# Mutating a minibinder against a Janthinobacterium acetyltransferase

The target, UDP-4-amino-4,6-dideoxy-N-acetyl-beta-L-altrosamine N-acetyltransferase from an unclassified Janthinobacterium: MPSFADYSLRRIKASDRDLLRTWRNKDNIRENMYTDHIIGELEHNKWFEKALLDTVNHYFVFEYQERPVGFVSFTKVNVLDRRSDWAFYLGETDVPKGSGSAMEYFALVQAFEVLNFRKLCCEVFSFNQLVVNLHKKFGFQQEGLFKQHMKKSESFQDVVALALFDTEWVASKNTLFNRCFR

The starting binder, 73 residues long: MSESLSEEEKEELVEELKRILDRIAREYGVDPAYVEKYVDFFRRFPPDEEGKELFVESFERFAKRESRRRERR

This is the structural model for those sequences.
């Protein structure tokens, strides 16, 4: 298992612009996202400039040994309810086993301990069982199933709604640290 | 409820962690920047005694790995 020392989570910066577009347009990443079209340079740059200035939503790059390898976002932030949606992906494949778990651990600390969220929510296509199972291992629980919610390719796909509360995170953070890092 | 710590108790754990990790870093020749990384993360973790022990164990494994890598070169 990788060491905690090998990883970091940092806010996006201007030099990430083209890399984030490259990652987002990879087939394996697009097929698991709501938006499936190839994102053009102008469309991406508009989004990126807004993301750099956003004071409500939060966007991060996950690094392995100082190399950008993944992306984490917190969106649809409700400040009064202390609730947010989140999403993530690994943009690089040349990473140690367990890097996805490491990224989720860093993201949960960011969400609950730095950003002070009470409830963290995500929506995942049911066919993406690797991600659904990963979230469940971190304590996320299913709150809903949106049947035939989104068209992907030639068919409508189910979407699972998952959530995790700050109190559940605090209760498990030490056990999870030990599982994620050697 | 017995697991709730005052802000002073949390800071004492952070200071103790830093002292331990600084010693390990000197022993194995690890860049002090890694001590700061662990300490900064632990401060927001939030600090508790079990967490301190986990962070020490994690850092020591890392330090030993880095020492062995330098010896292989």
């Amino acid at each position: 298992m990788p060491s905690f020392a090998d990883y970091s989570l940092r806010r996006i910066k201007a030099s990430d612009r083209d890399l984030l577009r490259t990652w987002r347009n990879k087939d394996n990443i697009r097929e698991n996202m709501y938006t499936d079209h190839i994102i053009g340079e102008l469309e991406h740059n508009k989004w990126f400039e807004k993301a750099l200035l956003d004071t409500v939503n939060h966007y991060f790059v996950f690094e392995y040994q100082e190399r950008p390898v993944g992306f984490v976002s917190f969106t649809k932030v409700n400040v009064l309810d202390r609730r947010s949606d989140w999403a993530f992906y690994l943009g690089e494949t040349d990473v140690p086993k367990g890097s996805g778990s490491a990224m989720e651990y860093f993201a949960l600390v960011q969400a609950f301990e730095v950003l002070n969220f009470r409830k963290l929510c995500c929506e995942v296509f049911s066919f993406n069982q690797l991600v659904v199972n990963l979230h469940k291992k971190f304590g996320f629980q299913q709150e809903g199933l949106f049947k035939q919610h989104m068209k992907k390719s030639e068919s409508f796909q189910d979407v699972v709604a998952l959530a995790l509360f700050d109190t559940e995170w605090v209760a498990s953070k030490n056990t999870l640290f030990n599982r994620c890092f050697r | 409820m017995s697991e709730s710590l005052s802000e002073e108790e949390k800071e004492e754990l952070v200071e103790e962690l830093k002292r331990i990790l600084d010693r390990i870093a000197r022993e194995y020749g690890v860049d002090p920047a890694y001590v700061e990384k662990y300490v900064d993360f632990f401060r927001r973790f939030p600090p508790d005694e079990e967490g301190k022990e986990l962070f020490v164990e994690s850092f020591e494994r890392f330090a030993k790995r880095e020492s062995r890598r330098r010896e292989r070169r």

The site joins the target's N-terminal segment (Ser3 to Tyr7), a helical stretch around Val109 and its C-terminal region (Lys173 to Arg182). The binder faces it with helices 2 and 3 and their connecting loop. All structures and binding outcomes here are computed, not measured. Each step mutates the running best, initially the starting binder.

## Step 1

With leucine in place of Lys37, glutamine in place of Phe55 and aspartate in place of Phe62, the binder's predicted grip is far worse. Originally, Lys37 hydrogen-bonds to the target's backbone at Ala5 and Tyr7, while the phenylalanines meet target Phe177 and Ala5. The variant cannot be placed reliably, leaving the cause uncertain.

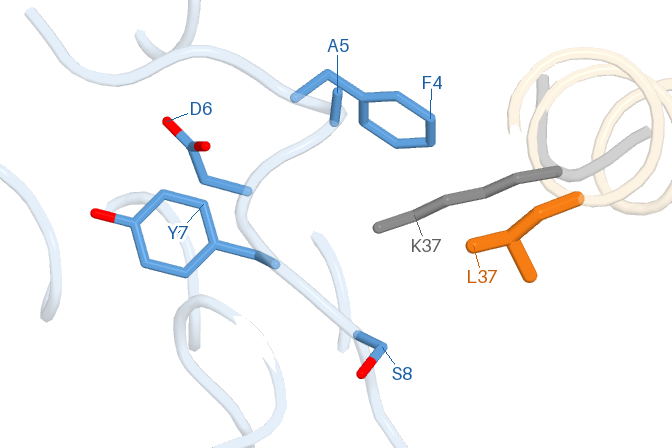
Leucine in place of Lys37 near target Ala5 and Tyr7, overlaid on the earlier pose, with the old side chain gray, the new orange and target residues blue. Only one of the repeated predictions is pictured each time, with dashes for its possible hydrogen bonds; the discussion ignores those that don't recur across predictions.

## Step 2

Arginine in place of Glu53, lysine in place of Arg69 and leucine in place of Arg70 are together predicted to benefit binding. In helix 3, Arg69 only grazes target Gln65, and none of the replacements makes a lasting contact, so contacts do not explain the gain. All three carry forward.

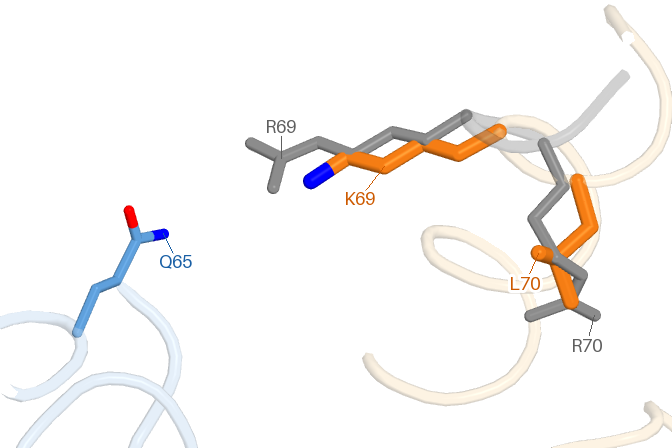
Lysine in place of Arg69 and leucine in place of Arg70, with target Gln65.

## Step 3

After receiving leucine in place of Lys37, arginine in place of Tyr38 and threonine in place of Phe45, the binder is expected to hold far more loosely than the running best. No dependable pose emerges. Besides the lysine, helix 2 gives up rings that cover target Phe4 and Phe177, plausibly sacrificing nonpolar packing.

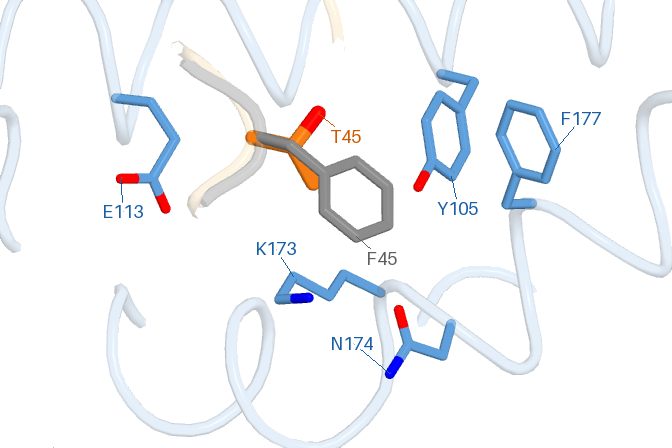
Threonine in place of Phe45, overlaid on the earlier pose near target Lys173 and Phe177.

## Step 4

When alanine in place of Phe45, glycine in place of Leu54 and methionine in place of Arg61 are introduced, the modelled complex is far weaker. Methionine still meets target Arg182, but the two small residues only skim the surface, and binder Asp48 loses its salt bridge to target Lys173. Lost bulk is a likely cause, and glycine may also destabilize helix 3.

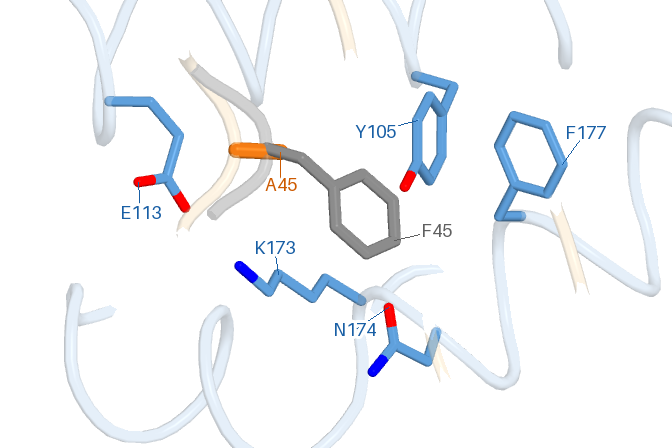
Alanine in place of Phe45, with target Glu113, Lys173 and Phe177.

## Step 5

With arginine in place of Lys37, isoleucine in place of Arg44 and asparagine in place of Leu54, the computed grip is far worse. Arginine gains a salt bridge to target Glu66 but drops the backbone bond to Tyr7. Isoleucine meets target Val109, while asparagine bonds to Asn178 yet may be too polar for neighbouring Phe177.

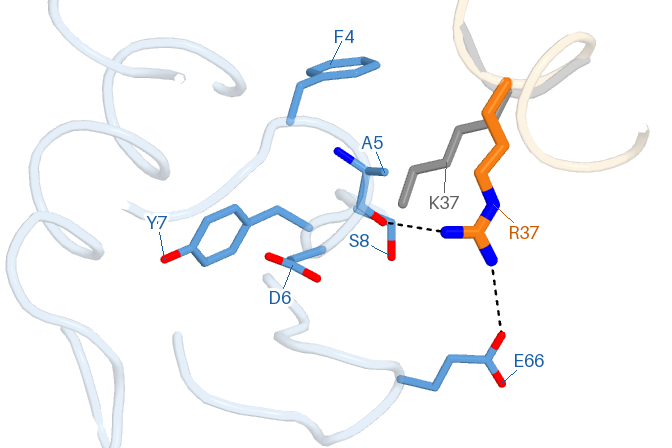
Arginine in place of Lys37, with target Ala5, Tyr7 and Glu66.

## Step 6

Isoleucine in place of Arg44, leucine in place of Gly51 and aspartate in place of Ser58 are predicted to benefit binding. Glancing contacts become real packing: isoleucine against target Glu113 and Val114, leucine against Asn174. Aspartate hydrogen-bonds to target Ser3 and the Phe4 backbone, whose donors suit a carboxylate. Any of the three could contribute, and all carry forward.

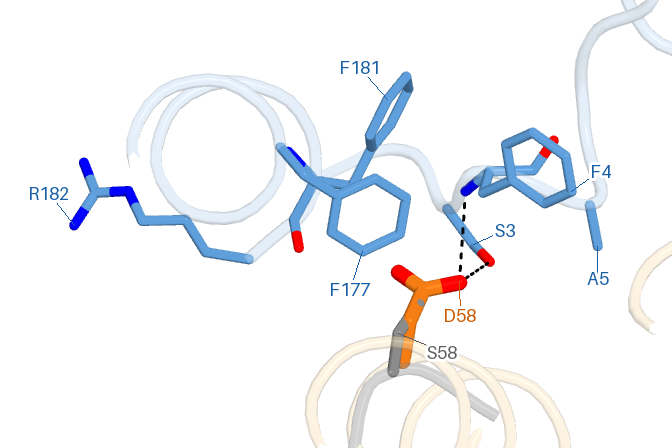
Aspartate in place of Ser58, with target Ser3, Phe4 and Phe177.

## Step 7

After taking glutamate in place of Lys37 and lysine in place of Arg61, the binder is expected to hold far more loosely. Both original residues bond to target backbone, Arg61 at Phe181. The new pose is uncertain, but glutamate cannot donate hydrogen bonds to carbonyls as lysine does.

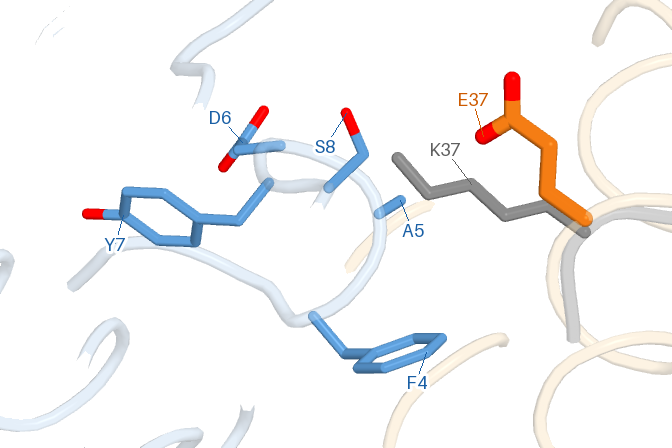
Glutamate in place of Lys37, overlaid on the earlier pose near target Ala5 and Tyr7.

## Step 8

When tyrosine in place of Lys37, leucine in place of Arg61 and tyrosine in place of Arg65 are introduced, the predicted complex is far weaker. Three positive charges disappear, including the salt-bridge partner of target Asp6. That may explain the decline, though there is no trustworthy pose to check.

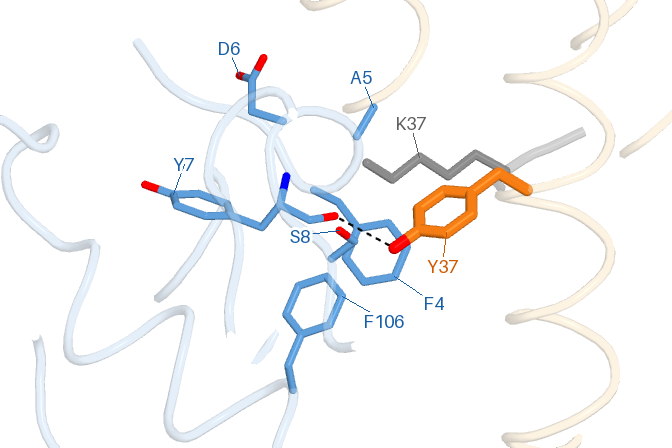
Tyrosine in place of Lys37, with target Ala5, Tyr7 and Phe106.

## Step 9

With histidine in place of Pro46, tryptophan in place of Asp58 and glutamine in place of Arg61, the modelled grip is far worse. The loop proline only brushes target Glu113, whereas the other two supply hydrogen bonds. Tryptophan may crowd target Ser3 and Phe4, although the variant's placement is unresolved.

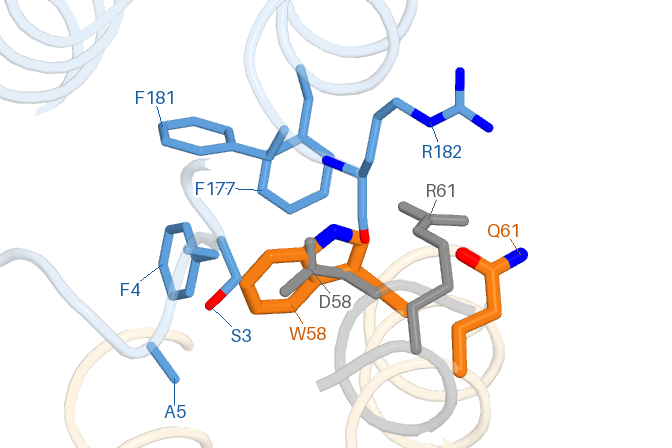
Tryptophan in place of Asp58 and glutamine in place of Arg61, with target Ser3, Phe181 and Arg182.

## Step 10

Tryptophan in place of Tyr38, tyrosine in place of Phe41 and valine in place of Arg65 are predicted to be highly detrimental. Beforehand, these positions respectively bond to target Ser3, nestle against Phe4, Phe106 and Val109, and pair with Asp6. Losing the polar links could matter, but no reliable structure confirms it.

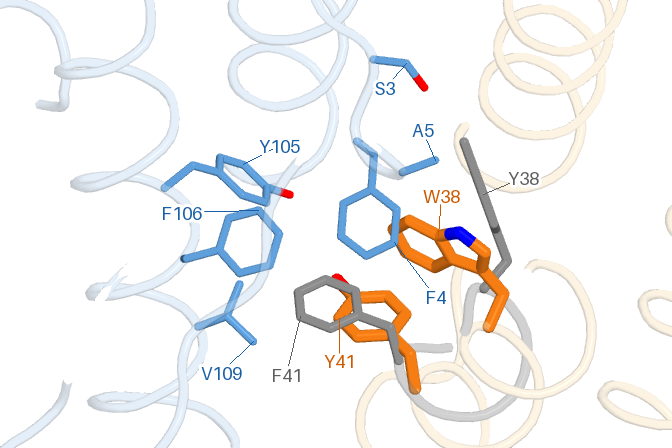
Tryptophan in place of Tyr38 and tyrosine in place of Phe41, overlaid on the earlier pose near target Ser3, Phe4 and Phe106.

## Step 11

After receiving leucine in place of Phe45 and glycine in place of Pro46, the binder is expected to hold more tightly than the running best. Leucine keeps the contact with target Val109, and its backbone now bonds to Lys173, although binder Asp48 loses its salt bridge. Glycine makes no persistent contact but may let the loop adjust. Both mutations carry forward.

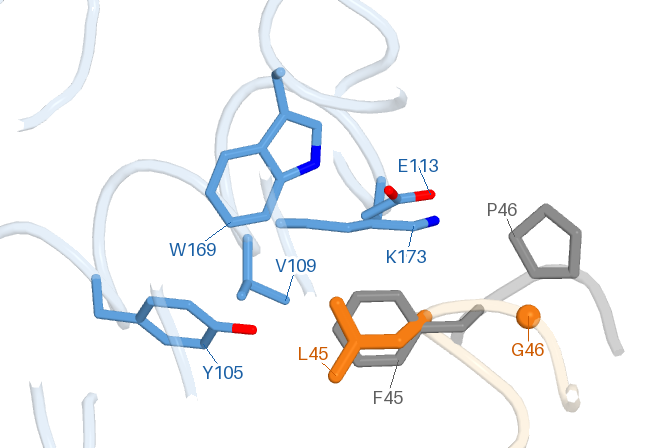
Leucine in place of Phe45 and glycine in place of Pro46, with target Val109 and Lys173.

## Step 12

When arginine in place of Lys37, glutamate in place of Asp58 and tyrosine in place of Phe62 are introduced, the computed complex is weaker. Glutamate and tyrosine largely preserve their predecessors' contacts. Arginine again reaches target Glu66 but gives up backbone bonds to Phe4 and Tyr7, suggesting that lysine fits better.

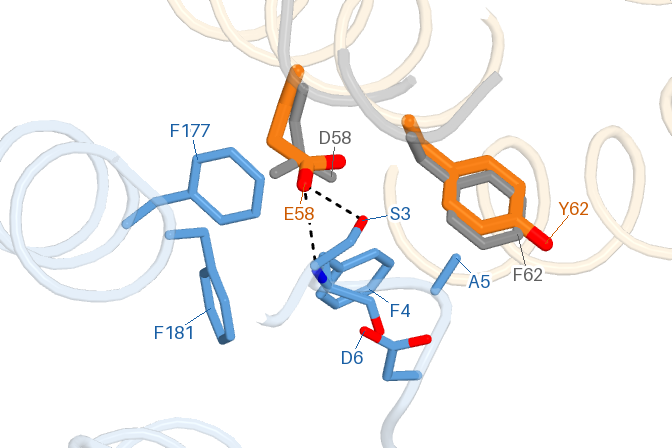
Glutamate in place of Asp58 and tyrosine in place of Phe62, with target Ser3, Phe4 and Ala5.

## Step 13

With methionine in place of Lys37, tryptophan in place of Phe55 and glutamate in place of Arg61, the predicted grip is far worse. Two donors to the target's backbone vanish, and a larger ring replaces the one against target Phe177. Either change might hurt; the binder finds no convincing pose.

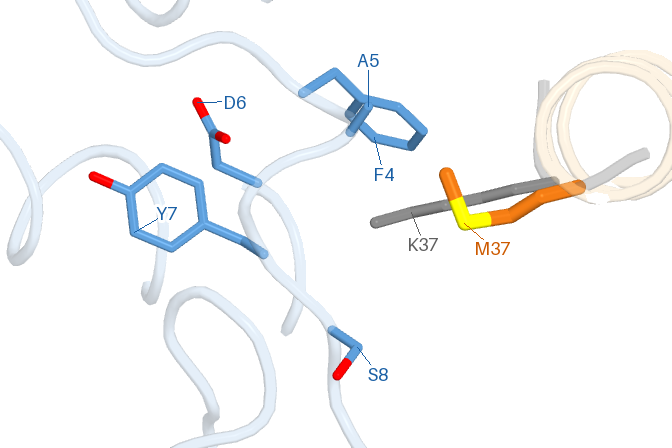
Methionine in place of Lys37, with target Phe4, Ala5 and Tyr7.

## Step 14

Leucine in place of Pro32, tyrosine in place of Phe41 and asparagine in place of Asp58 are predicted to be roughly neutral. Position 32 lies off the interface, and tyrosine preserves the ring's packing. Asparagine keeps the bond to target Ser3 and trades the Phe4 backbone for that of Phe181, perhaps an even exchange. The running best stays.

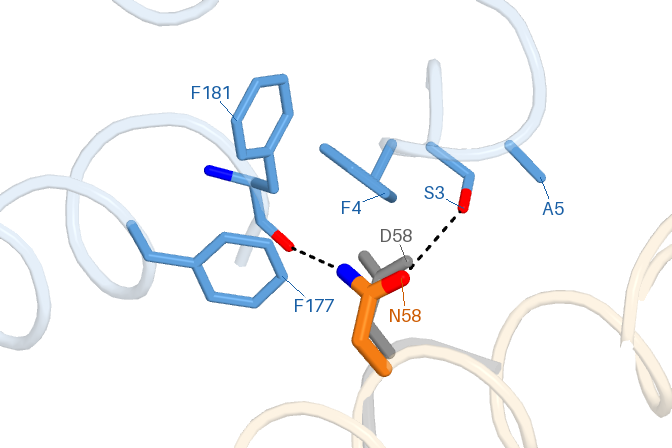
Asparagine in place of Asp58, with target Ser3, Phe4 and Phe181.

## Step 15

After taking lysine in place of Ser2, tyrosine in place of Phe41 and methionine in place of Phe55, the binder is expected to hold about as tightly as the running best. Position 2 has no stable target contact, tyrosine keeps the same partners, and methionine apparently supplies adequate nonpolar contact with target Phe177. None carries forward.

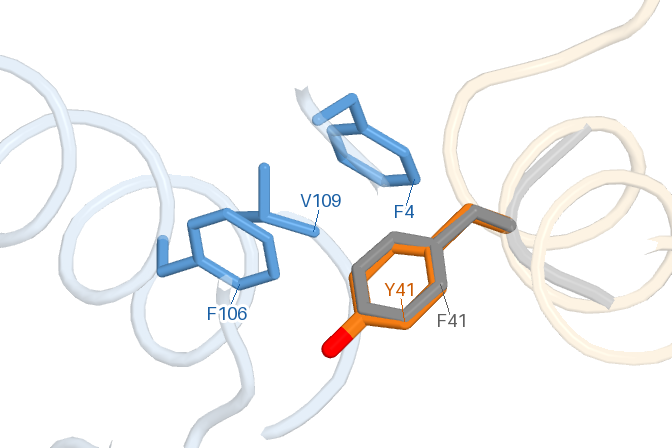
Tyrosine in place of Phe41, with target Phe4, Phe106 and Val109.

## Step 16

When alanine in place of Glu50 and histidine in place of Phe62 are introduced, the modelled complex is far weaker. Alanine cannot maintain the hydrogen bond to target Asn174, while the smaller, more polar histidine keeps target Ala5 but loses Ser3. Either loss could be responsible.

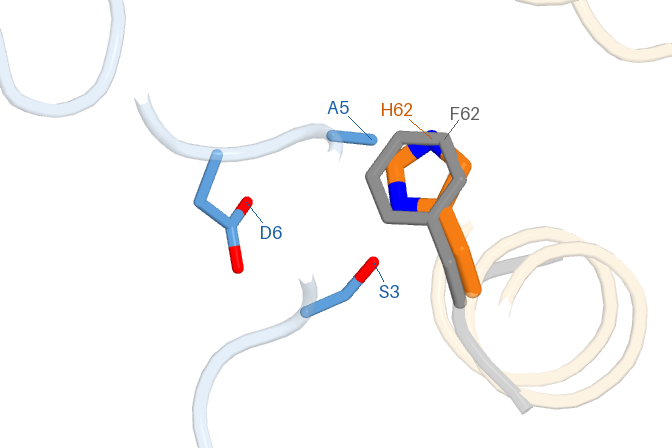
Histidine in place of Phe62, with target Ser3, Ala5 and Asp6.

## What this target wants

The overall best combines the mutations of steps 2, 6 and 11. It is predicted to bind far better than the start, with a confidently modelled interface.

Its sequence: MSESLSEEEKEELVEELKRILDRIAREYGVDPAYVEKYVDFFRILGPDEELKRLFVEDFERFAKRESRKLERR

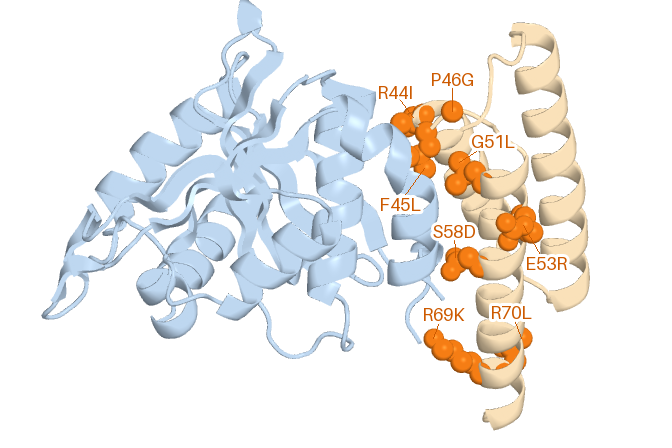
The final complex, with the target pale blue, the binder pale orange and side chains that differ from the start as orange spheres.

Because mutations always come in groups, individual preferences are inferences. The predictions favor a binder that secures both ends of the target's chain with polar contacts: Lys37 and Arg61 donating to backbone, Tyr38 and a compact aspartate or asparagine at 58 bonding to Ser3, and Arg65 pairing with Asp6. Binder Glu50 adds a bond to target Asn174.

They also favor nonpolar packing: phenylalanine or tyrosine at 41 against target Phe4, Phe106 and Val109; branched aliphatic residues at 44, 45, 51 and 54 along the target's helices; phenylalanine or methionine at 55 against Phe177; and phenylalanine at 62 over Ser3 and Ala5.

They disfavor combinations that replace binder Lys37, even with arginine, remove Arg61, Arg65 or Glu50, put small or polar residues at 45 or 54, or enlarge position 58 beyond asparagine.